# Substitutions in a minibinder against a YopX domain protein

The target was a YopX protein domain-containing protein, possibly a single domain of it. Its site combined aromatic-rich strands, part of a helix and loops bearing several acidic residues.

Target sequence: MANFRVKEGELYIDDKKVLKGYESFSGWYWFVTEDTGTQDSLMPDGTIIENDRIYFGLVQGFEEEWGYFSEGELHRLINKGKLWEIRKHDLPYSGRR

Starting 63-residue minibinder: MARIVRLFEELEPGSPKQRYRVRIEDGDMVLSLIYPTREEAERALRRYGVDPADVELVPVVRR

Here is the predicted structure of the unmutated complex.
Amino acid sequence: MANFRVKEGELYIDDKKVLKGYESFSGWYWFVTEDTGTQDSLMPDGTIIENDRIYFGLVQGFEEEWGYFSEGELHRLINKGKLWEIRKHDLPYSGRR
Amino acid sequence: MARIVRLFEELEPGSPKQRYRVRIEDGDMVLSLIYPTREEAERALRRYGVDPADVELVPVVRR
């Protein structure tokens, strides 16, 4: 289980600073801790997302796990109204437990 | 509303290494994660209750 801690108004998970977060309508969370660069990503509809940014962070979906994920796929969910970026003060894990 | 699961081969930018993206569609939601090895991707599939033998592998796209 990941350890959430707030230090000087910043959220940390397992000592990694959270850069931003996302929340889905279904209560899933993505906490971005690292920007690992870009790649061209093939989507299931056959399109290519050029310069797709790949994040590393904590994903709380079916289970909680650290992993790499696509900004472009998250943006597609945002465009459908199923996901939104979380403002820092709205993060659900503030280290108060 | 059946869950749709796919496994994608991807090339790491600037490298001959392959990465593996597990993409799970469940109704209106998509969970998509990228793993450095096929073994790790298949282990993730099993954690999600999916037999890797039942999943179509989408090969790397060359440009």

In the starting model, the binder's third strand lay along the site, with binder I34 making a backbone hydrogen bond to target Y68. All structures and effects on binding were computed, with each verdict drawn from a model's assessment of the interface and nothing measured. Each mutant was built on and compared with the parent, the best design up to that point.

## 1. R21N

Binder R21, on the second strand, formed a salt bridge with target E73. The predicted effect of asparagine was positive, and this mutant became the parent. N21 held no stable contact, while binder L33, I34 and V60 gained target V59, F69 and L42, respectively. Better packing elsewhere may have outweighed the lost bridge.

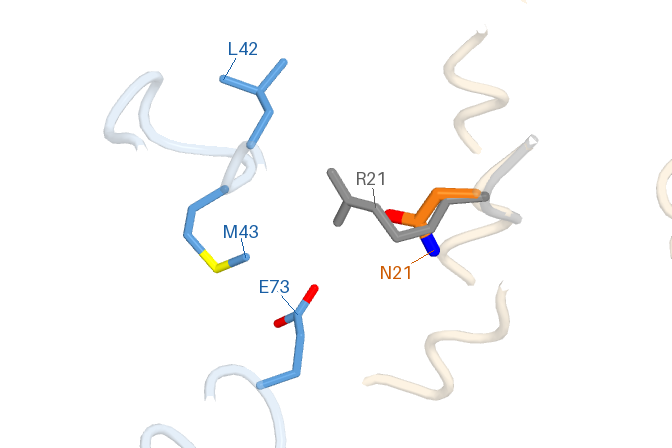
R21N, with the old side chain gray, the new one orange, and target L42, M43 and E73 blue. These views use one predicted model apiece and draw its polar contacts as dashes; the text goes by what most predictions agree on, which may be fewer bonds.

## 2. L31A and R62P

Binder L31, on the third strand, rested against target W28, W30 and F62, while R62 in the binder's tail grazed target D40. The predicted effect was strongly negative. The mutant could not be placed confidently on the target. Alanine may have left the aromatic patch unfilled, though this pair could not exclude harm from the proline.

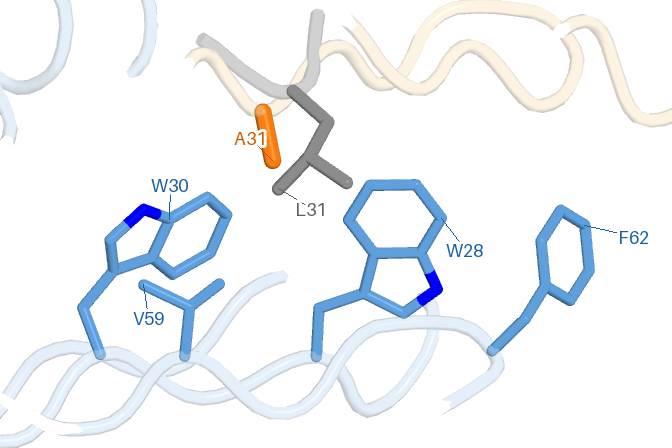
L31A with target W28, W30, V59 and F62.

## 3. M1V and R62Q

Binder M1 had no regular partner, and R62 only brushed target D40. Changing both had a negative predicted effect. Neither new residue kept a target contact, so the contacts offered little explanation.

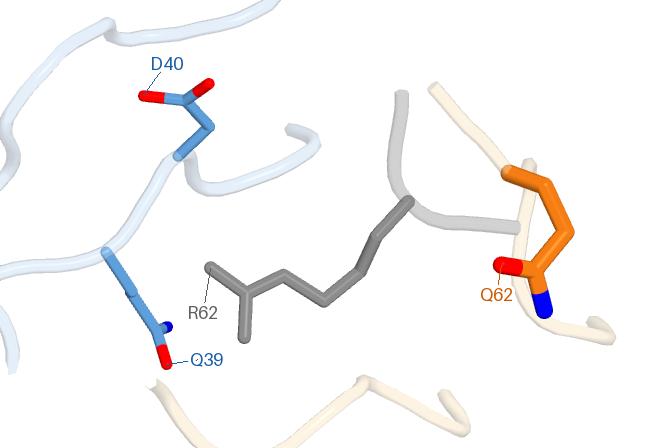
R62Q with target Q39 and D40.

## 4. N21R and L31F

Binder N21 had no stable contact, while L31 met target W28, W30 and F62. This pair was predicted to have a positive effect, and both substitutions were carried forward.

Binder F31 lay against target W30 and F69 and reached E73 and L74 on the target's helix. The restored R21 bridged to target E73, touched M43 and P44, and hydrogen-bonded to the L42 backbone. The larger ring plausibly filled the space between strands and helix better, although its contribution was not isolated.

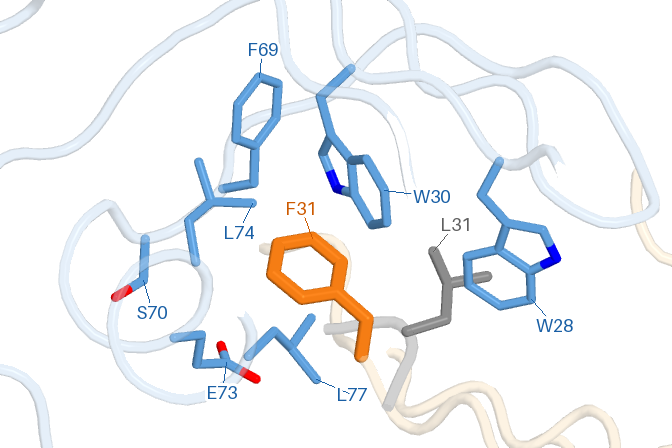
L31F with target W28, W30, F69, E73, L74 and L77.

## 5. Y48R and R63N

Y48, on the binder's helix, leaned on target F62 and E63 and hydrogen-bonded to the E63 backbone. Binder R63 paired its backbone with target G46. The prediction was strongly negative.

N63 kept that pairing, and R48 formed salt bridges with target E63 and E65. However, binder positions 24, 26 and 48 all lost target F62, suggesting that the new charge pairs did not repay the lost packing.

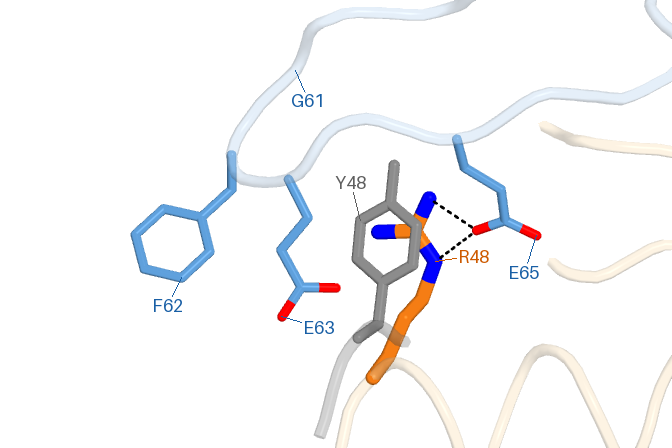
Y48R with target F62, E63 and E65.

## 6. F8L and Y48Q

Binder F8, on the first strand, covered target P44, and Y48 contacted target F62 and E63. Here the predicted effect was negative. L8 still reached P44, but Q48 retained only its packing against E63, and binder I24 also lost F62. Removing either ring could have been responsible.

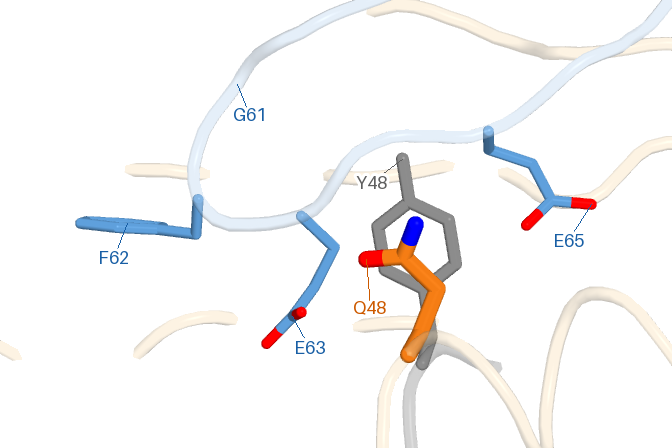
Y48Q with target F62, E63 and E65.

## 7. Y48K

This mutant changed only the binder tyrosine beside target F62 and E63. The effect was predicted to be negative. K48 bridged to target E63 and E65, but binder positions 24, 26 and 48 lost F62, and binder R21 lost its hydrogen bond to target L42. Salt bridges carry a cost in shedding water, and in this parent they apparently did not make up for the tyrosine.

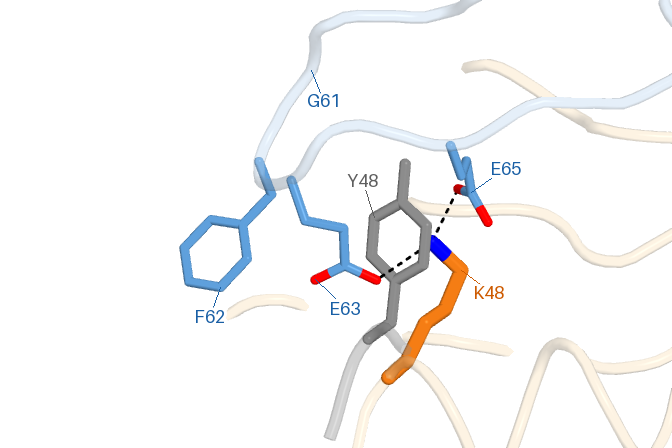
Y48K with target F62, E63 and E65.

## 8. R21E and R62D

Binder R21 engaged target L42, M43, P44 and E73, while R62 lay against target I48. Reversing both charges had a strongly negative predicted effect. E21 only skimmed L42, D62 had no lasting partner, and binder S32 lost its hydrogen bond to E73. Since neutral asparagine had been acceptable at position 21 earlier, repulsion from E73 was a plausible cause, though D62 may have contributed.

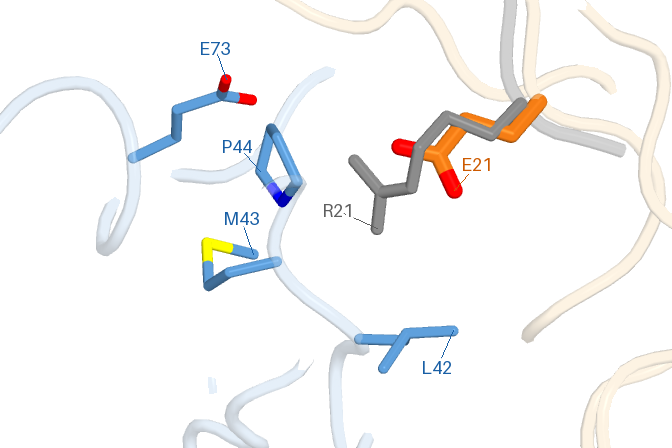
R21E with target L42, M43, P44 and E73.

## 9. E10P and F31L

Binder E10, on the first strand, touched target L42, and F31 sat among target W30, F69, E73 and L74. The computed effect was strongly negative. P10 lost L42, and L31 returned to target W28, W30 and F62, away from the helix. Proline lacks a backbone amide hydrogen and may also have disturbed the strand.

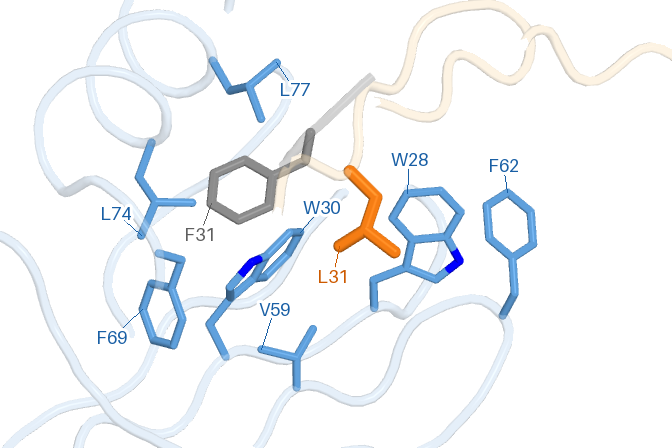
F31L with target W28, W30, F62, F69 and L74.

## 10. I24T

Binder I24, on the second strand, nestled against target W28 and F62. This single substitution gave a strongly negative prediction. T24 scarcely reached W28, and binder Y35 lost its contacts with target W66 and G67. Threonine was probably too small and polar for this aromatic surface.

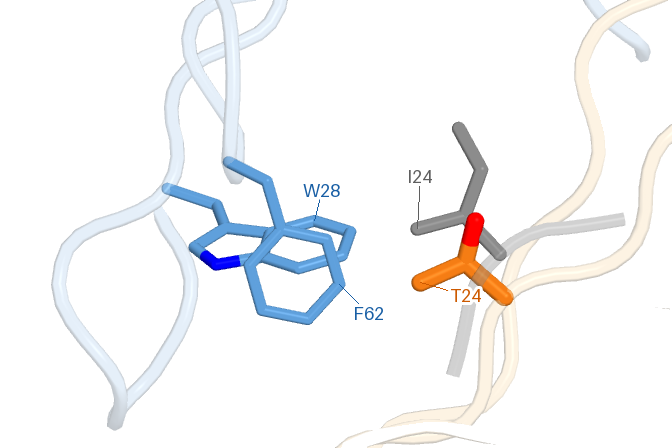
I24T with target W28 and F62.

## 11. E10A and Y48R

Binder E10 contacted target L42, and Y48 lay on target F62 and E63. Together the substitutions had a negative predicted effect. A10 preserved the L42 contact, whereas R48 exchanged the tyrosine's partners for target E65. Binder I24 lost target W28 and F62, again suggesting a cost in hydrophobic packing.

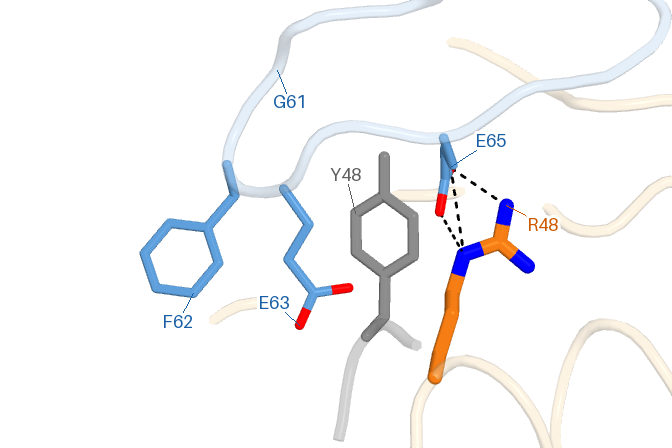
Y48R with target G61, F62, E63 and E65.

## 12. Q18T and Y48R

Binder Q18, on the second strand, had no consistent contact, while Y48 met target F62 and E63. The predicted effect came out strongly negative. T18 remained unengaged, R48 bridged to target E65, and binder I24 again lost its aromatic partners. Every mutant with R48 had fallen below its parent, which implicated the arginine without isolating it.

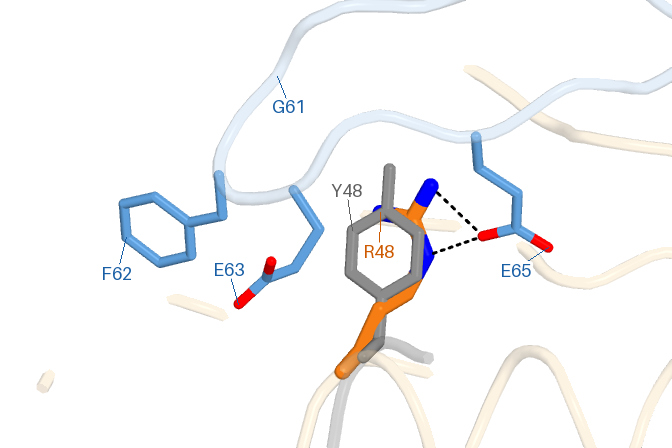
Y48R alongside target F62, E63 and E65.

## 13. R62P

In the binder's tail, R62 rested on target I48. The predicted effect of proline was roughly neutral, and the parent was retained. P62 touched target L42 instead, apparently an even trade. This pointed toward L31A as the problem in mutant 2, although that parent was different.

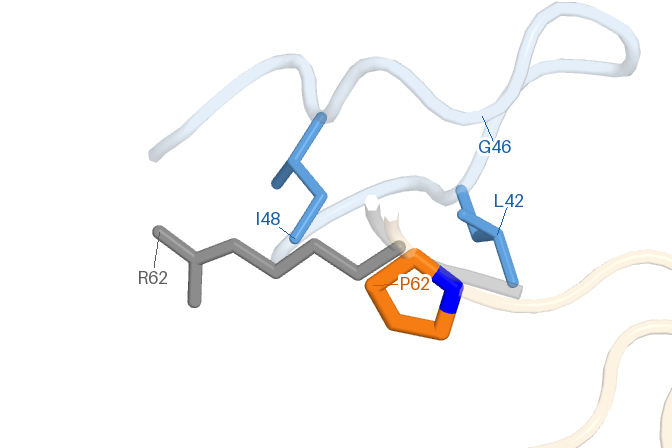
R62P with target L42, G46 and I48.

## 14. R23Q and Y48K

Binder R23, on the second strand, grazed target P44, and Y48 contacted target F62 and E63. The predicted effect was positive, making this mutant the new parent.

Q23 still only brushed P44, and K48 bridged to target E63 and E65. Binder R3 also gained a bridge to E63, as in mutant 7. Because Y48K alone had been negative on the same parent, R23Q made the difference, though the contacts did not show why. Removing one positive charge may have balanced adding another, but R23Q was never tested alone.

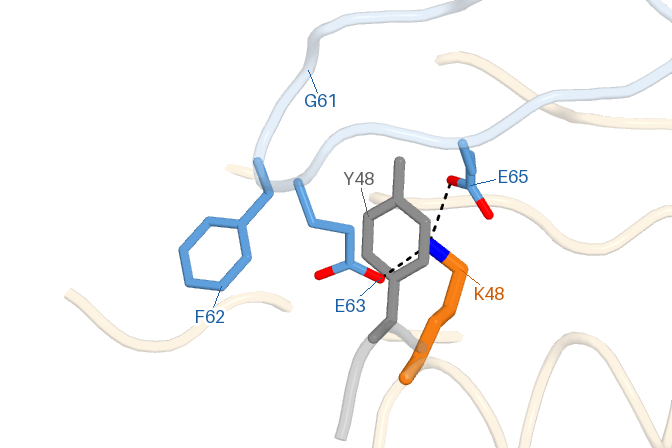
Y48K alongside target F62, E63 and E65.

## 15. P16G and R62P

Binder P16 occupied a loop without a stable target contact, and R62 touched target I48. The prediction was essentially neutral, so neither substitution was kept. G16 stayed unengaged and P62 again met target L42, suggesting some tolerance at both positions.

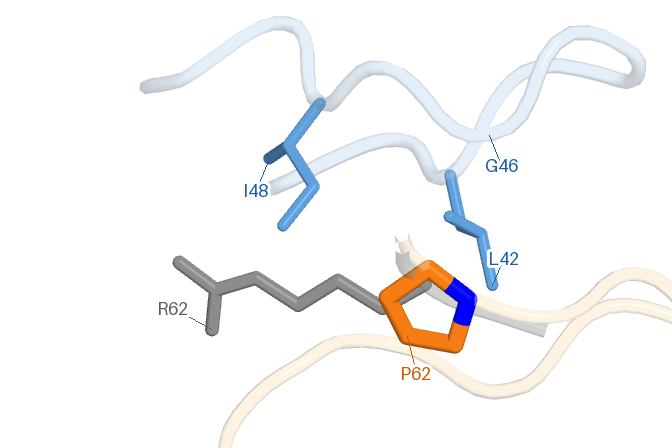
R62P alongside target L42, G46 and I48.

## 16. F8L and E10P

Binder F8 and E10 lay against target P44 and L42, respectively. Their replacement was predicted to have a strongly negative effect. Both contacts disappeared, the binder shifted, and its R21 lost target M43 and P44. Both mutants containing P10 fared very poorly, consistent with a distorted first strand, although each carried another substitution.

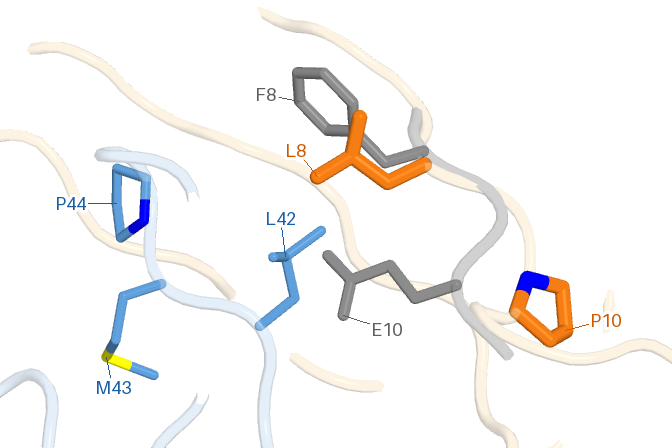
F8L and E10P with target L42, M43 and P44.

## 17. F8I and D26E

Binder F8 covered target P44, while D26, on the second strand, touched target F62. A strongly negative effect was predicted. I8 retained P44, and E26 left F62 to hydrogen-bond with target W28. The longer acid may have fitted poorly, or isoleucine may have been an inadequate replacement for the ring.

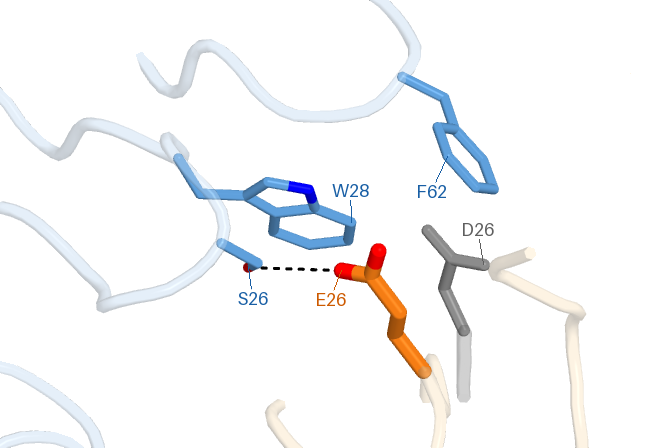
D26E with target S26, W28 and F62.

## 18. F31L and T37D

Binder F31 contacted target W30, F69, E73, L74 and L77, while T37, in a binder loop, had no regular partner. The predicted effect was negative. D37 made no lasting contact, and L31 settled against target W28, W30 and V59. Binder S32 also lost its backbone hydrogen bond to E73. As in mutant 9, leucine seemed too short to reach the target's helix.

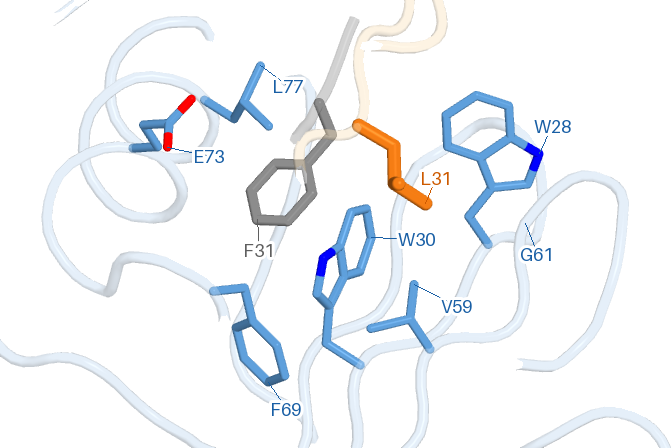
F31L with target W28, W30, V59, F69, E73 and L77.

## What the predictions favored

Mutant 14 was the best design overall. It differed from the start by R23Q, L31F and Y48K, with position 21 restored to arginine. The cumulative predicted effect was strongly positive, and the interface was modelled with confidence.

Final sequence: MARIVRLFEELEPGSPKQRYRVQIEDGDMVFSLIYPTREEAERALRRKGVDPADVELVPVVRR

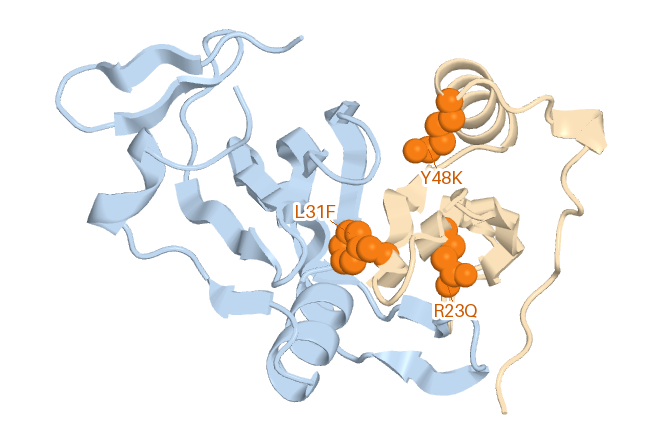
The final complex, with the target pale blue, the binder pale orange and the substituted side chains as orange spheres.

The predictions favored a binder strand paired through I34 with target Y68 and flanked by hydrophobic side chains. Phenylalanine appeared best suited to binder position 31, spanning target W30, F69 and the helix, while isoleucine at 24 covered target W28. Binder M29, S32 and L33 also carried the interface but were never varied.

Around this core, the best design kept binder F8 and E10 against target P44 and L42, and D26 against target F62. Binder R21 and K48 met the target's glutamates, but salt bridges alone did not predict improvement: R21 was dispensable in the starting design, and K48 was favored only alongside Q23. Binder positions 16 and 62 tolerated glycine and proline, respectively.

The clearest thing to avoid was a small polar residue at binder position 24. On the less direct evidence of paired substitutions, the predictions also disfavored smaller side chains at 31, loss of the ring at 8, proline at 10, glutamate at 21 or 26, and arginine or glutamine at 48.